The target is a small secreted protein from Diaporthales, possibly a single domain of it.

Target sequence: MKSITTTATTLLALASSAAANTWTLYCGDSCSNGTAIVTGSNFTGASCTNLTSEYEYCYLEADRSWYYAAVFQNEDCVVSSDAAGSVLQAGECTDSGAFDSYFVVLDV

Starting nanobody (VHH), numbered sequentially along the chain: QVQLQESGGGLVQPGSSLRLSCAASGFELKFHLMHWVRQAPGKGPEWVSSISMQGGKANYATSVKGRFSISRDNPSKTLYLQMNSLRPEDSAVYYCARNKIGSTSPGMDAIDYRGQGTQVTVSS

Predicted starting complex, target first:
Amino acid sequence: MKSITTTATTLLALASSAAANTWTLYCGDSCSNGTAIVTGSNFTGASCTNLTSEYEYCYLEADRSWYYAAVFQNEDCVVSSDAAGSVLQAGECTDSGAFDSYFVVLDV
Amino acid sequence: QVQLQESGGGLVQPGSSLRLSCAASGFELKFHLMHWVRQAPGKGPEWVSSISMQGGKANYATSVKGRFSISRDNPSKTLYLQMNSLRPEDSAVYYCARNKIGSTSPGMDAIDYRGQGTQVTVSS
């Protein structure tokens, strides 16, 4: 039995995970050094979810341009005339706001 | 109040082109996957086309692929359908329709609102 084969299988699984289409939504007090809110990969998004805190900024890191985040200044992804939402492509950050919920989708 | 208002329909000859518009108000278009759906007299609704929230992916029914083109302009809250090489079989009321917020489900299963429609009639 080849123990290197078992290690190579583990490395292949890690390489597959590292090559998976990944994204992370961050929120915080700036467009940098935010808290990682949610991470996804492998053609997955996130359905509408309420943030555990209200955040001033949110930004999206993603390795594919067809991931988009939407972040909302109300719970439950509710949009009103006084509480706009924002769409984020990979590398984008919101303007200053008070964000309370989000979703992430594949634009494919 | 949520509103979808279609326009641009009319009576045209086979082979003609028409451009349909759909003006959205009372909601933010950019958060909704959008469709065009058509319905001929005596028939059920037929899905025509869909476009993703940011316009990166468009899908078409086989019967219209290559002739119709869907597009959107999120800042102006407007959806479009360019219809080329029109055939008598394309005659129908055309509706724009939205999916419920955040849904990327294909087809008509997640539609939560549609407009009043615009009539397209293709006859010689």

All structures and outcomes here are computed predictions, untested by experiment.

## Mutant 1: positions 53 and 102

Introducing M to L at position 53 and G to V at position 102 lowers the binder's predicted affinity relative to the starting design, which remains the reference (the best design so far). In CDR2, M53 rests against target F103 and V105 and makes a backbone hydrogen bond to target D107. G102 in CDR3 only grazes the same hydrophobic pair. The mutant cannot be placed reliably; branched side chains may fit poorly here, but either substitution could be responsible.

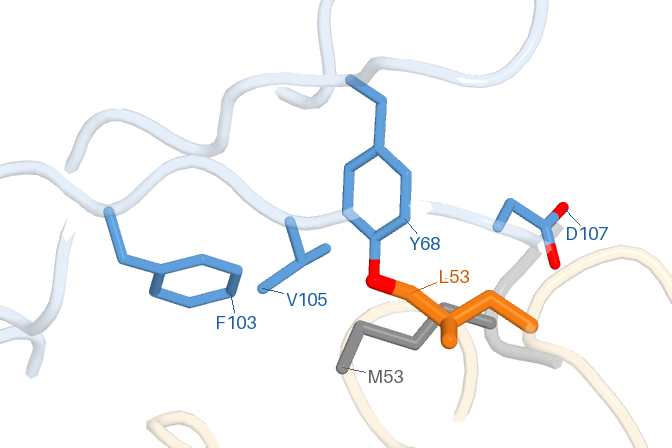
M to L at position 53, with the old side chain in gray, the new one in orange and target Y68, F103, V105 and D107 in blue. Dashes in these pictures mark polar contacts in a single prediction; the text counts only contacts that most of the models share.

## Mutant 2: positions 57 and 104

With K to W at position 57 and T to W at position 104, predicted binding is weaker than for the reference. Binder K57 in CDR2 lies against target V108, and T104 in CDR3 against target V105. Tryptophan may be too bulky at one or both sites, though the mutant's contacts are uncertain.

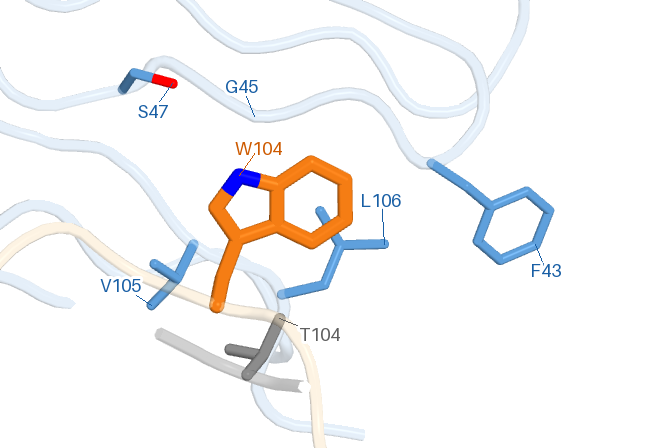
T to W at position 104, with target F43, G45, S47, V105 and L106.

## Mutant 3: position 54

Per the model, Q to M at position 54 probably enhances recognition of the target greatly. The CDR2 glutamine touches target Y68 and D107, with a backbone hydrogen bond to the latter. Methionine keeps all of this and also reaches target V87. Replacing a polar amide with a flexible, nonpolar side chain plausibly suits the surface formed by the tyrosine ring and the valine. This mutant becomes the reference.

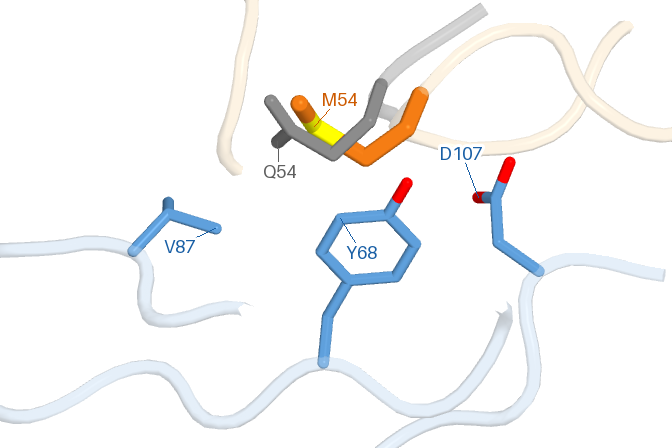
Q to M at position 54, with target Y68, V87 and D107.

## Mutant 4: position 31

F to N at position 31 is predicted to be highly detrimental to binding relative to the new reference. F31 in CDR1 covers a broad patch made of target A70, F72, V79, G85, S86 and V87, mostly on strands. With asparagine, no dependable binding arrangement emerges. A small polar side chain probably cannot replace the ring on this largely nonpolar surface, and F31 stays.

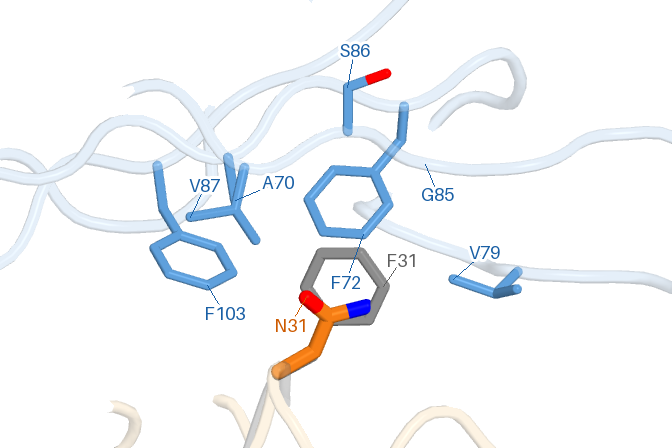
F to N at position 31, overlaid on the reference pose, with target A70, F72, V79, G85, S86, V87 and F103.

## Mutant 5: position 101

Introducing I to Y at position 101 sharply decreases predicted affinity. I101 in CDR3 makes a hydrophobic contact with target F72, whereas the tyrosine mutant has no clear placement. The larger ring and its hydroxyl may be hard to accommodate, so isoleucine is kept.

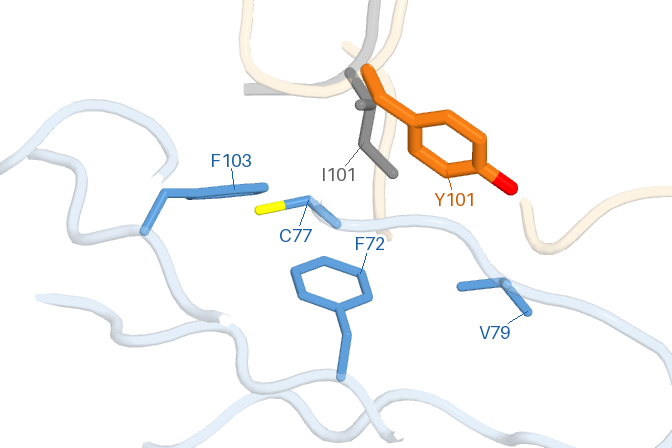
I to Y at position 101, with target F72, C77, V79 and F103.

## Mutant 6: positions 53 and 101

With M to H at position 53 and I to M at position 101, modelled binding is much weaker than for the reference. Binder M53 normally meets target F103 and V105, and binder I101 meets target F72; where their replacements sit is unresolved. Histidine may be too polar for its surroundings, but this pair does not separate the two effects. Neither substitution is kept.

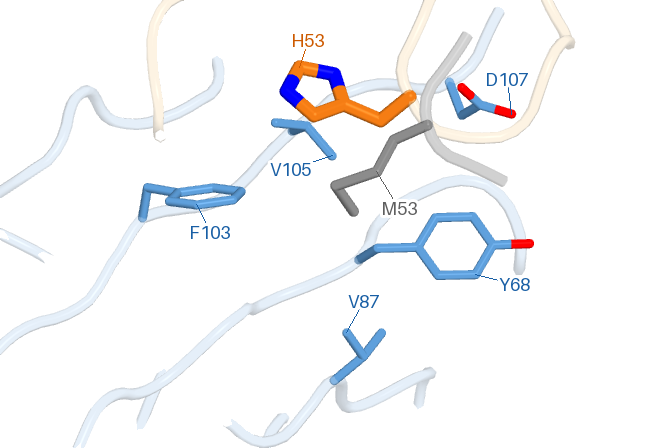
M to H at position 53, with target Y68, V87, F103, V105 and D107.

## Mutant 7: positions 54 and 101

Per the model, M to H at position 54 with I to V at position 101 probably impairs recognition severely. The pair removes the methionine lying against target Y68, V87 and D107 and shortens the side chain touching target F72. Both could cost nonpolar contact, although the complex is too uncertain to show this. The reference is unchanged.

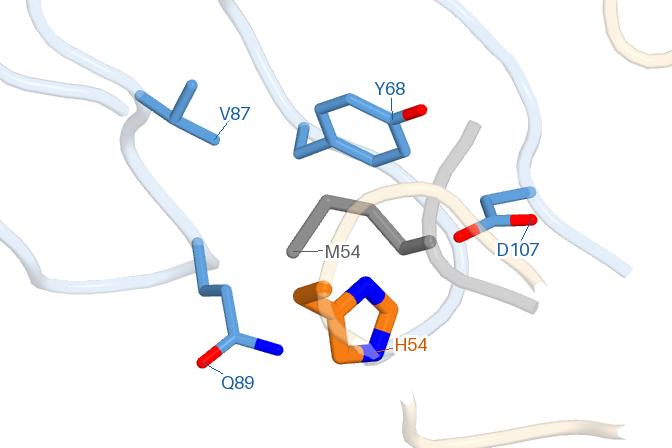
M to H at position 54, with target Y68, V87, Q89 and D107.

## Mutant 8: positions 30 and 56

K to G at position 30 with G to Y at position 56 is expected to be very harmful to binding. K30 in CDR1 leans on target V87, while G56 in CDR2 hydrogen-bonds through its backbone to target D107. The mutant finds no convincing fit and is dropped. Losing the lysine side chain, crowding the CDR2 loop, or both could be the cause.

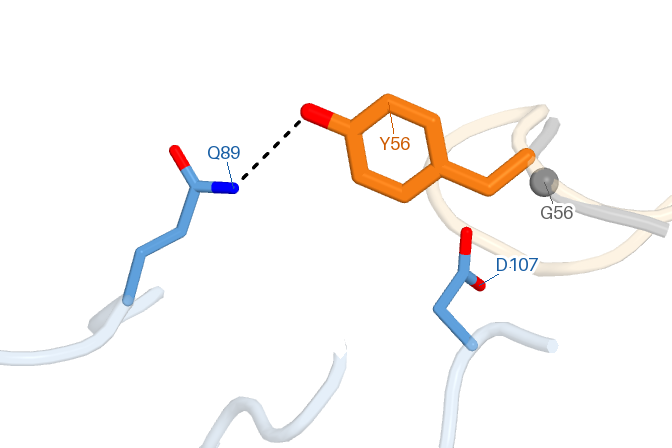
G to Y at position 56, with target Q89 and D107.

## Mutant 9: positions 52 and 56

Introducing S to T at position 52 and G to R at position 56, both in CDR2, decreases predicted affinity. Threonine keeps serine's hydrogen bond to target D107 and also presses against that residue. Arginine retains the backbone bond to target D107, gains a hydrogen bond to target S65 and lies along target W66, Y68 and D107. However, binder G55 loses its own backbone bond to the aspartate. That disturbance may outweigh the added contacts, and the pair is not adopted.

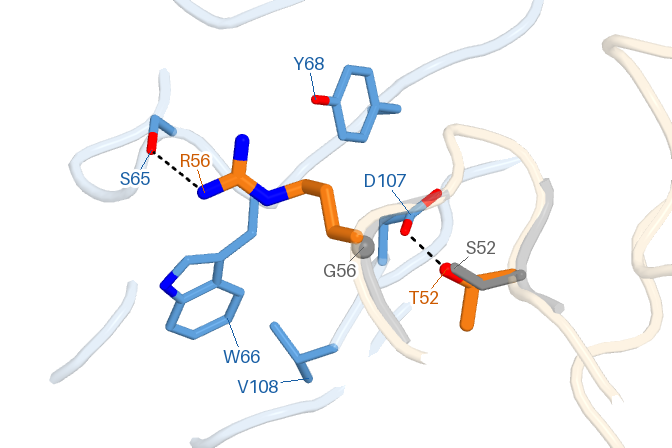
G to R at position 56 and S to T at position 52, with target S65, W66, Y68, D107 and V108.

## Mutant 10: position 31

With F to Y at position 31, computed binding is far weaker than for the reference. Tyrosine adds only a hydroxyl to the ring that covers the patch around target A70, F72 and V79, yet the binder no longer has a well-defined position. Burying that polar group without a partner may be costly. Phenylalanine is retained.

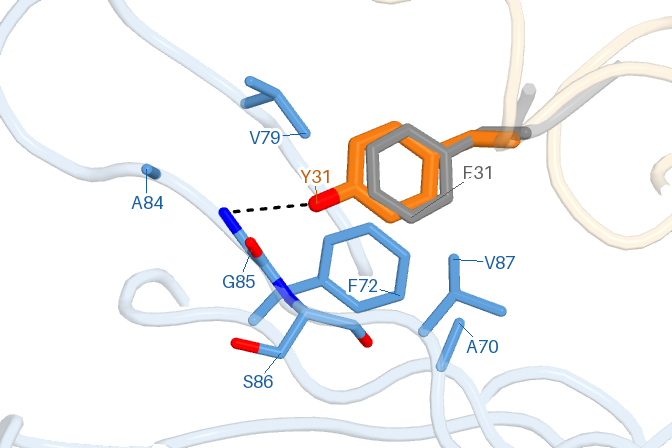
F to Y at position 31, with target A70, F72, V79, A84, G85, S86 and V87.

## Mutant 11: position 54

Per the model, M to Y at position 54 probably impairs recognition greatly. Like methionine, tyrosine touches target Y68, V87 and D107 and keeps the backbone hydrogen bond, so the contacts do not explain the loss. A rigid ring may follow this surface less closely than a flexible chain. M54 stays in the binder.

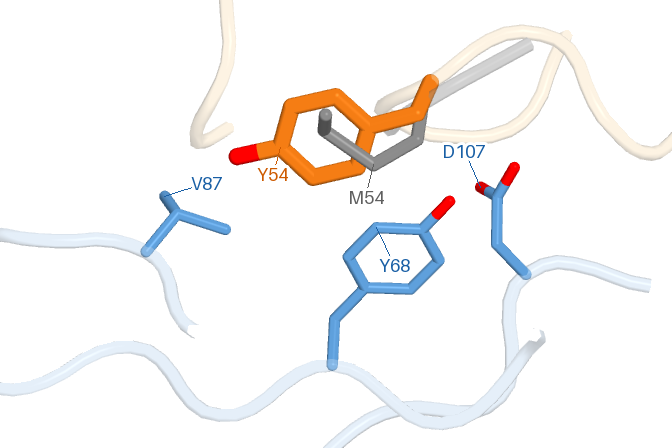
M to Y at position 54, with target Y68, V87 and D107.

## Mutant 12: positions 52 and 53

S to F at position 52 with M to L at position 53 is predicted to be strongly detrimental to binding. Phenylalanine lacks the hydroxyl with which serine can bond to target D107, and leucine reshapes the side chain facing target F103 and V105. No trustworthy complex results, and neither substitution can be singled out. Both are discarded.

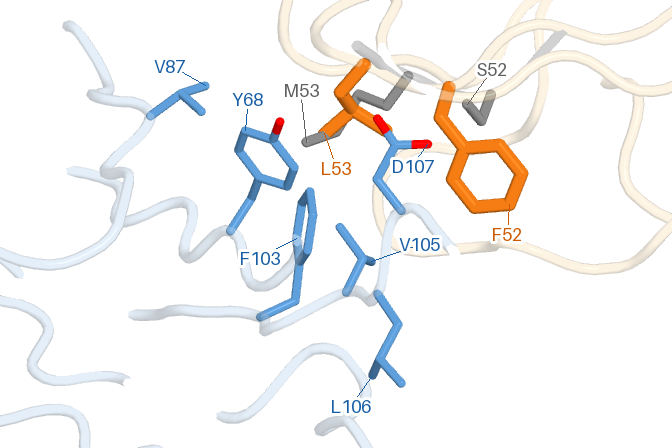
M to L at position 53 and S to F at position 52, with target Y68, V87, F103, V105, L106 and D107.

## Mutant 13: position 101

Introducing I to M at position 101 alone greatly reduces predicted affinity. Methionine keeps the contact with target F72 and extends to target C77 and F103, so lost partners are not the explanation. The compact, branched isoleucine may simply fit or support the loop better, and it is kept. This substitution could by itself account for mutant 6, leaving the effect of histidine at position 53 open.

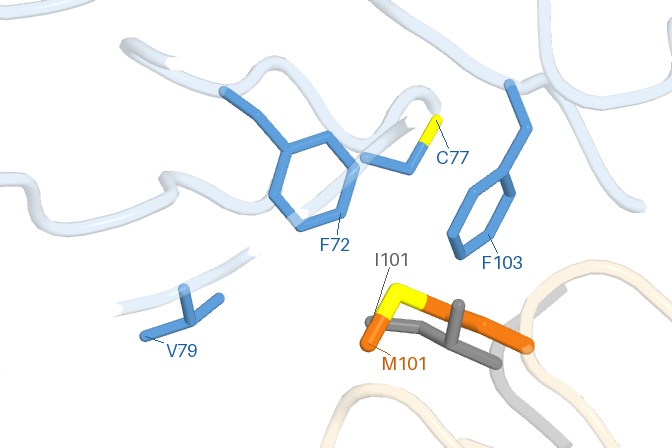
I to M at position 101, with target F72, C77, V79 and F103.

## Mutant 14: position 30

With K to M at position 30, binding is expected to be much weaker than for the reference. Both side chains touch target V87, and the contacts offer no reason for the difference. Lysine, which is retained, may help through its charge or by tolerating exposure to water.

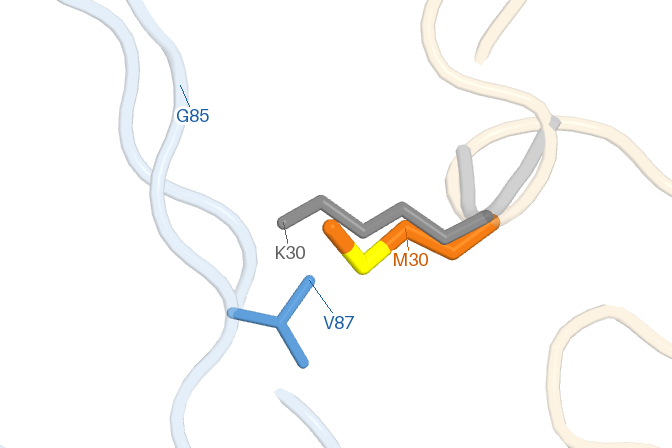
K to M at position 30, with target G85 and V87.

## Mutant 15: positions 54 and 102

Per the model, M to N at position 54 with G to Q at position 102 probably weakens recognition drastically, and the mutant's placement is unclear. Short, polar asparagine is unlikely to reproduce methionine's contacts with target Y68 and V87. Glutamine may also lack room where glycine just brushes target F103 and V105. The effects cannot be separated, and the reference stands.

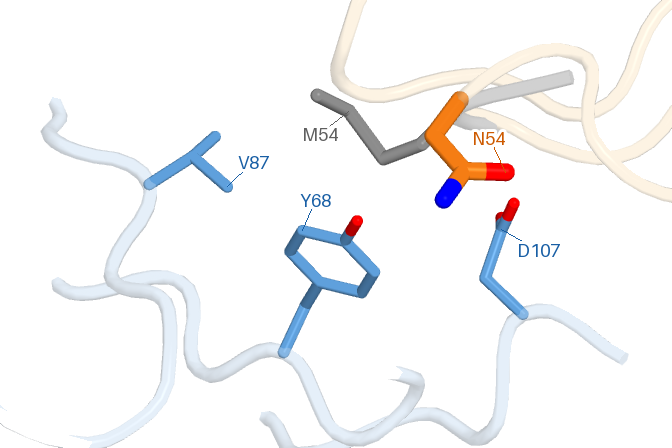
M to N at position 54, overlaid on the reference pose, with target Y68, V87 and D107.

## Mutant 16: positions 52 and 106

S to T at position 52 with P to T at position 106 is predicted to benefit binding relative to the reference. Binder T52 preserves the hydrogen bond to target D107 and adds close contact with it, plausibly through the extra methyl group. Position 106 in CDR3 makes no lasting target contact before or after, though removing proline could alter the loop. Neither substitution is tested alone, so the gain belongs to the pair. This mutant becomes the reference.

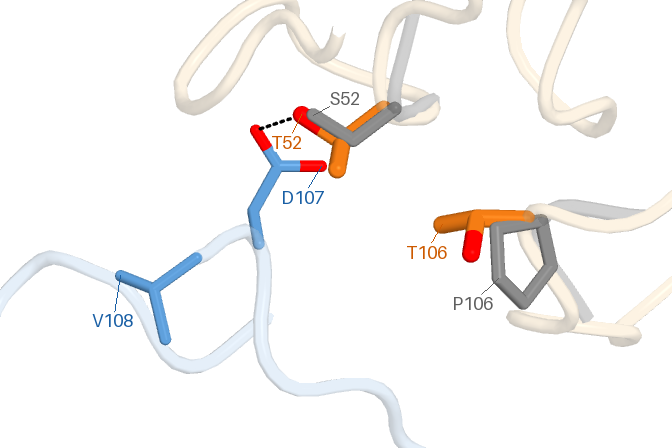
S to T at position 52 and P to T at position 106, with target D107 and V108.

## Mutant 17: position 31

Introducing F to E at position 31 cuts predicted affinity steeply, leaving no reliable bound arrangement. Glutamate would put a negative charge where the ring covers target A70, F72, V79 and V87, probably a poor match for these nonpolar residues. The substitution is dropped.

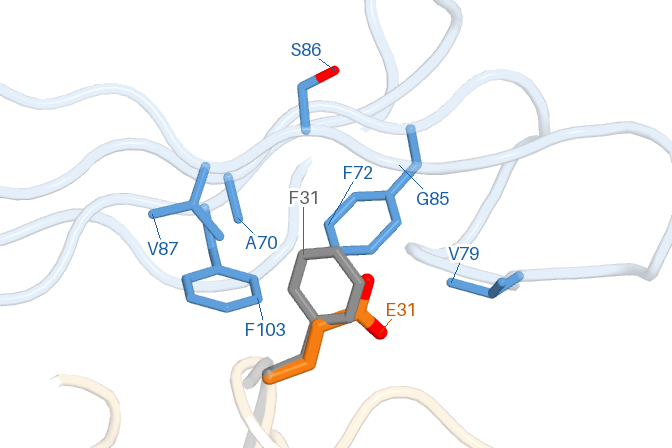
F to E at position 31, overlaid on the reference pose, with target A70, F72, V79, G85, S86, V87 and F103.

## Mutant 18: position 31

With F to W at position 31, modelled binding is far weaker than for the reference. Tryptophan touches the same target residues as phenylalanine (A70, F72, V79, G85, S86 and V87), so the contacts alone do not account for the result. Taken with asparagine, tyrosine and glutamate, it suggests that the patch selects for size and shape as well as nonpolar character. Binder F31 remains.

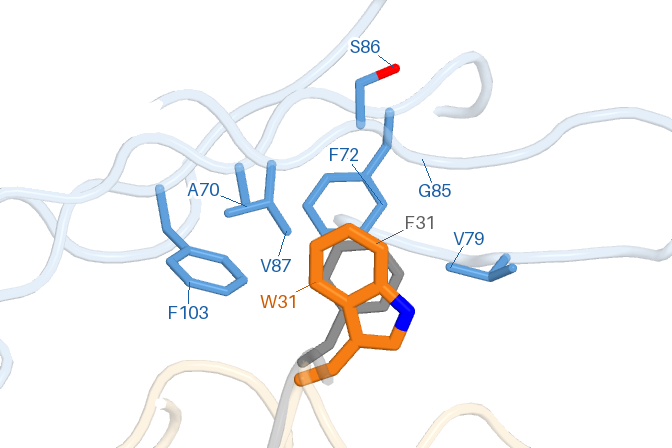
F to W at position 31, with target A70, F72, V79, G85, S86, V87 and F103.

## The resulting design

The best design overall is mutant 16, predicted to bind far better than the start and with a confidently modelled interface. It carries S to T at position 52, Q to M at position 54 and P to T at position 106.

Final sequence: QVQLQESGGGLVQPGSSLRLSCAASGFELKFHLMHWVRQAPGKGPEWVSSITMMGGKANYATSVKGRFSISRDNPSKTLYLQMNSLRPEDSAVYYCARNKIGSTSTGMDAIDYRGQGTQVTVSS

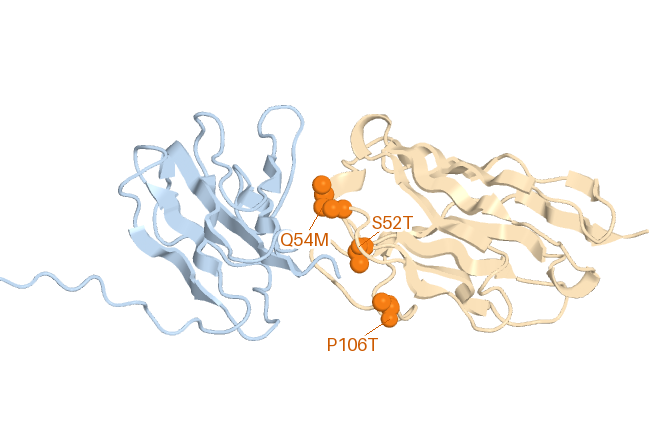
The whole final complex, with the target in pale blue, the binder in pale orange and the side chains that differ from the start as orange spheres.

The predictions favor a binder that covers the target's hydrophobic strands while holding target D107, in a loop, with hydrogen bonds. On the nonpolar side, they favor phenylalanine at binder position 31, isoleucine at 101 beside target F72, and flexible methionine at 54 across target Y68 and V87. Binder M53 and T104 extend this coverage over target F103 and V105, and binder K57 meets target V108, although these positions are only varied in pairs. Lysine is preferred to methionine at position 30.

Around target D107, the favored CDR2 has a small hydroxyl-bearing residue at 52 and backbone hydrogen bonds from positions 53 to 56, with glycines at 55 and 56. Threonine at 52 is favored together with threonine at 106.

The predictions argue against polar, charged or larger side chains at binder position 31, tyrosine at 54 or 101, and methionine at 101. Paired substitutions also suggest caution with bulk at 52, 56 and 102. Touching more target residues is not enough: the favored side chains appear to match the surface in shape and leave the hydrogen bonds to target D107 intact.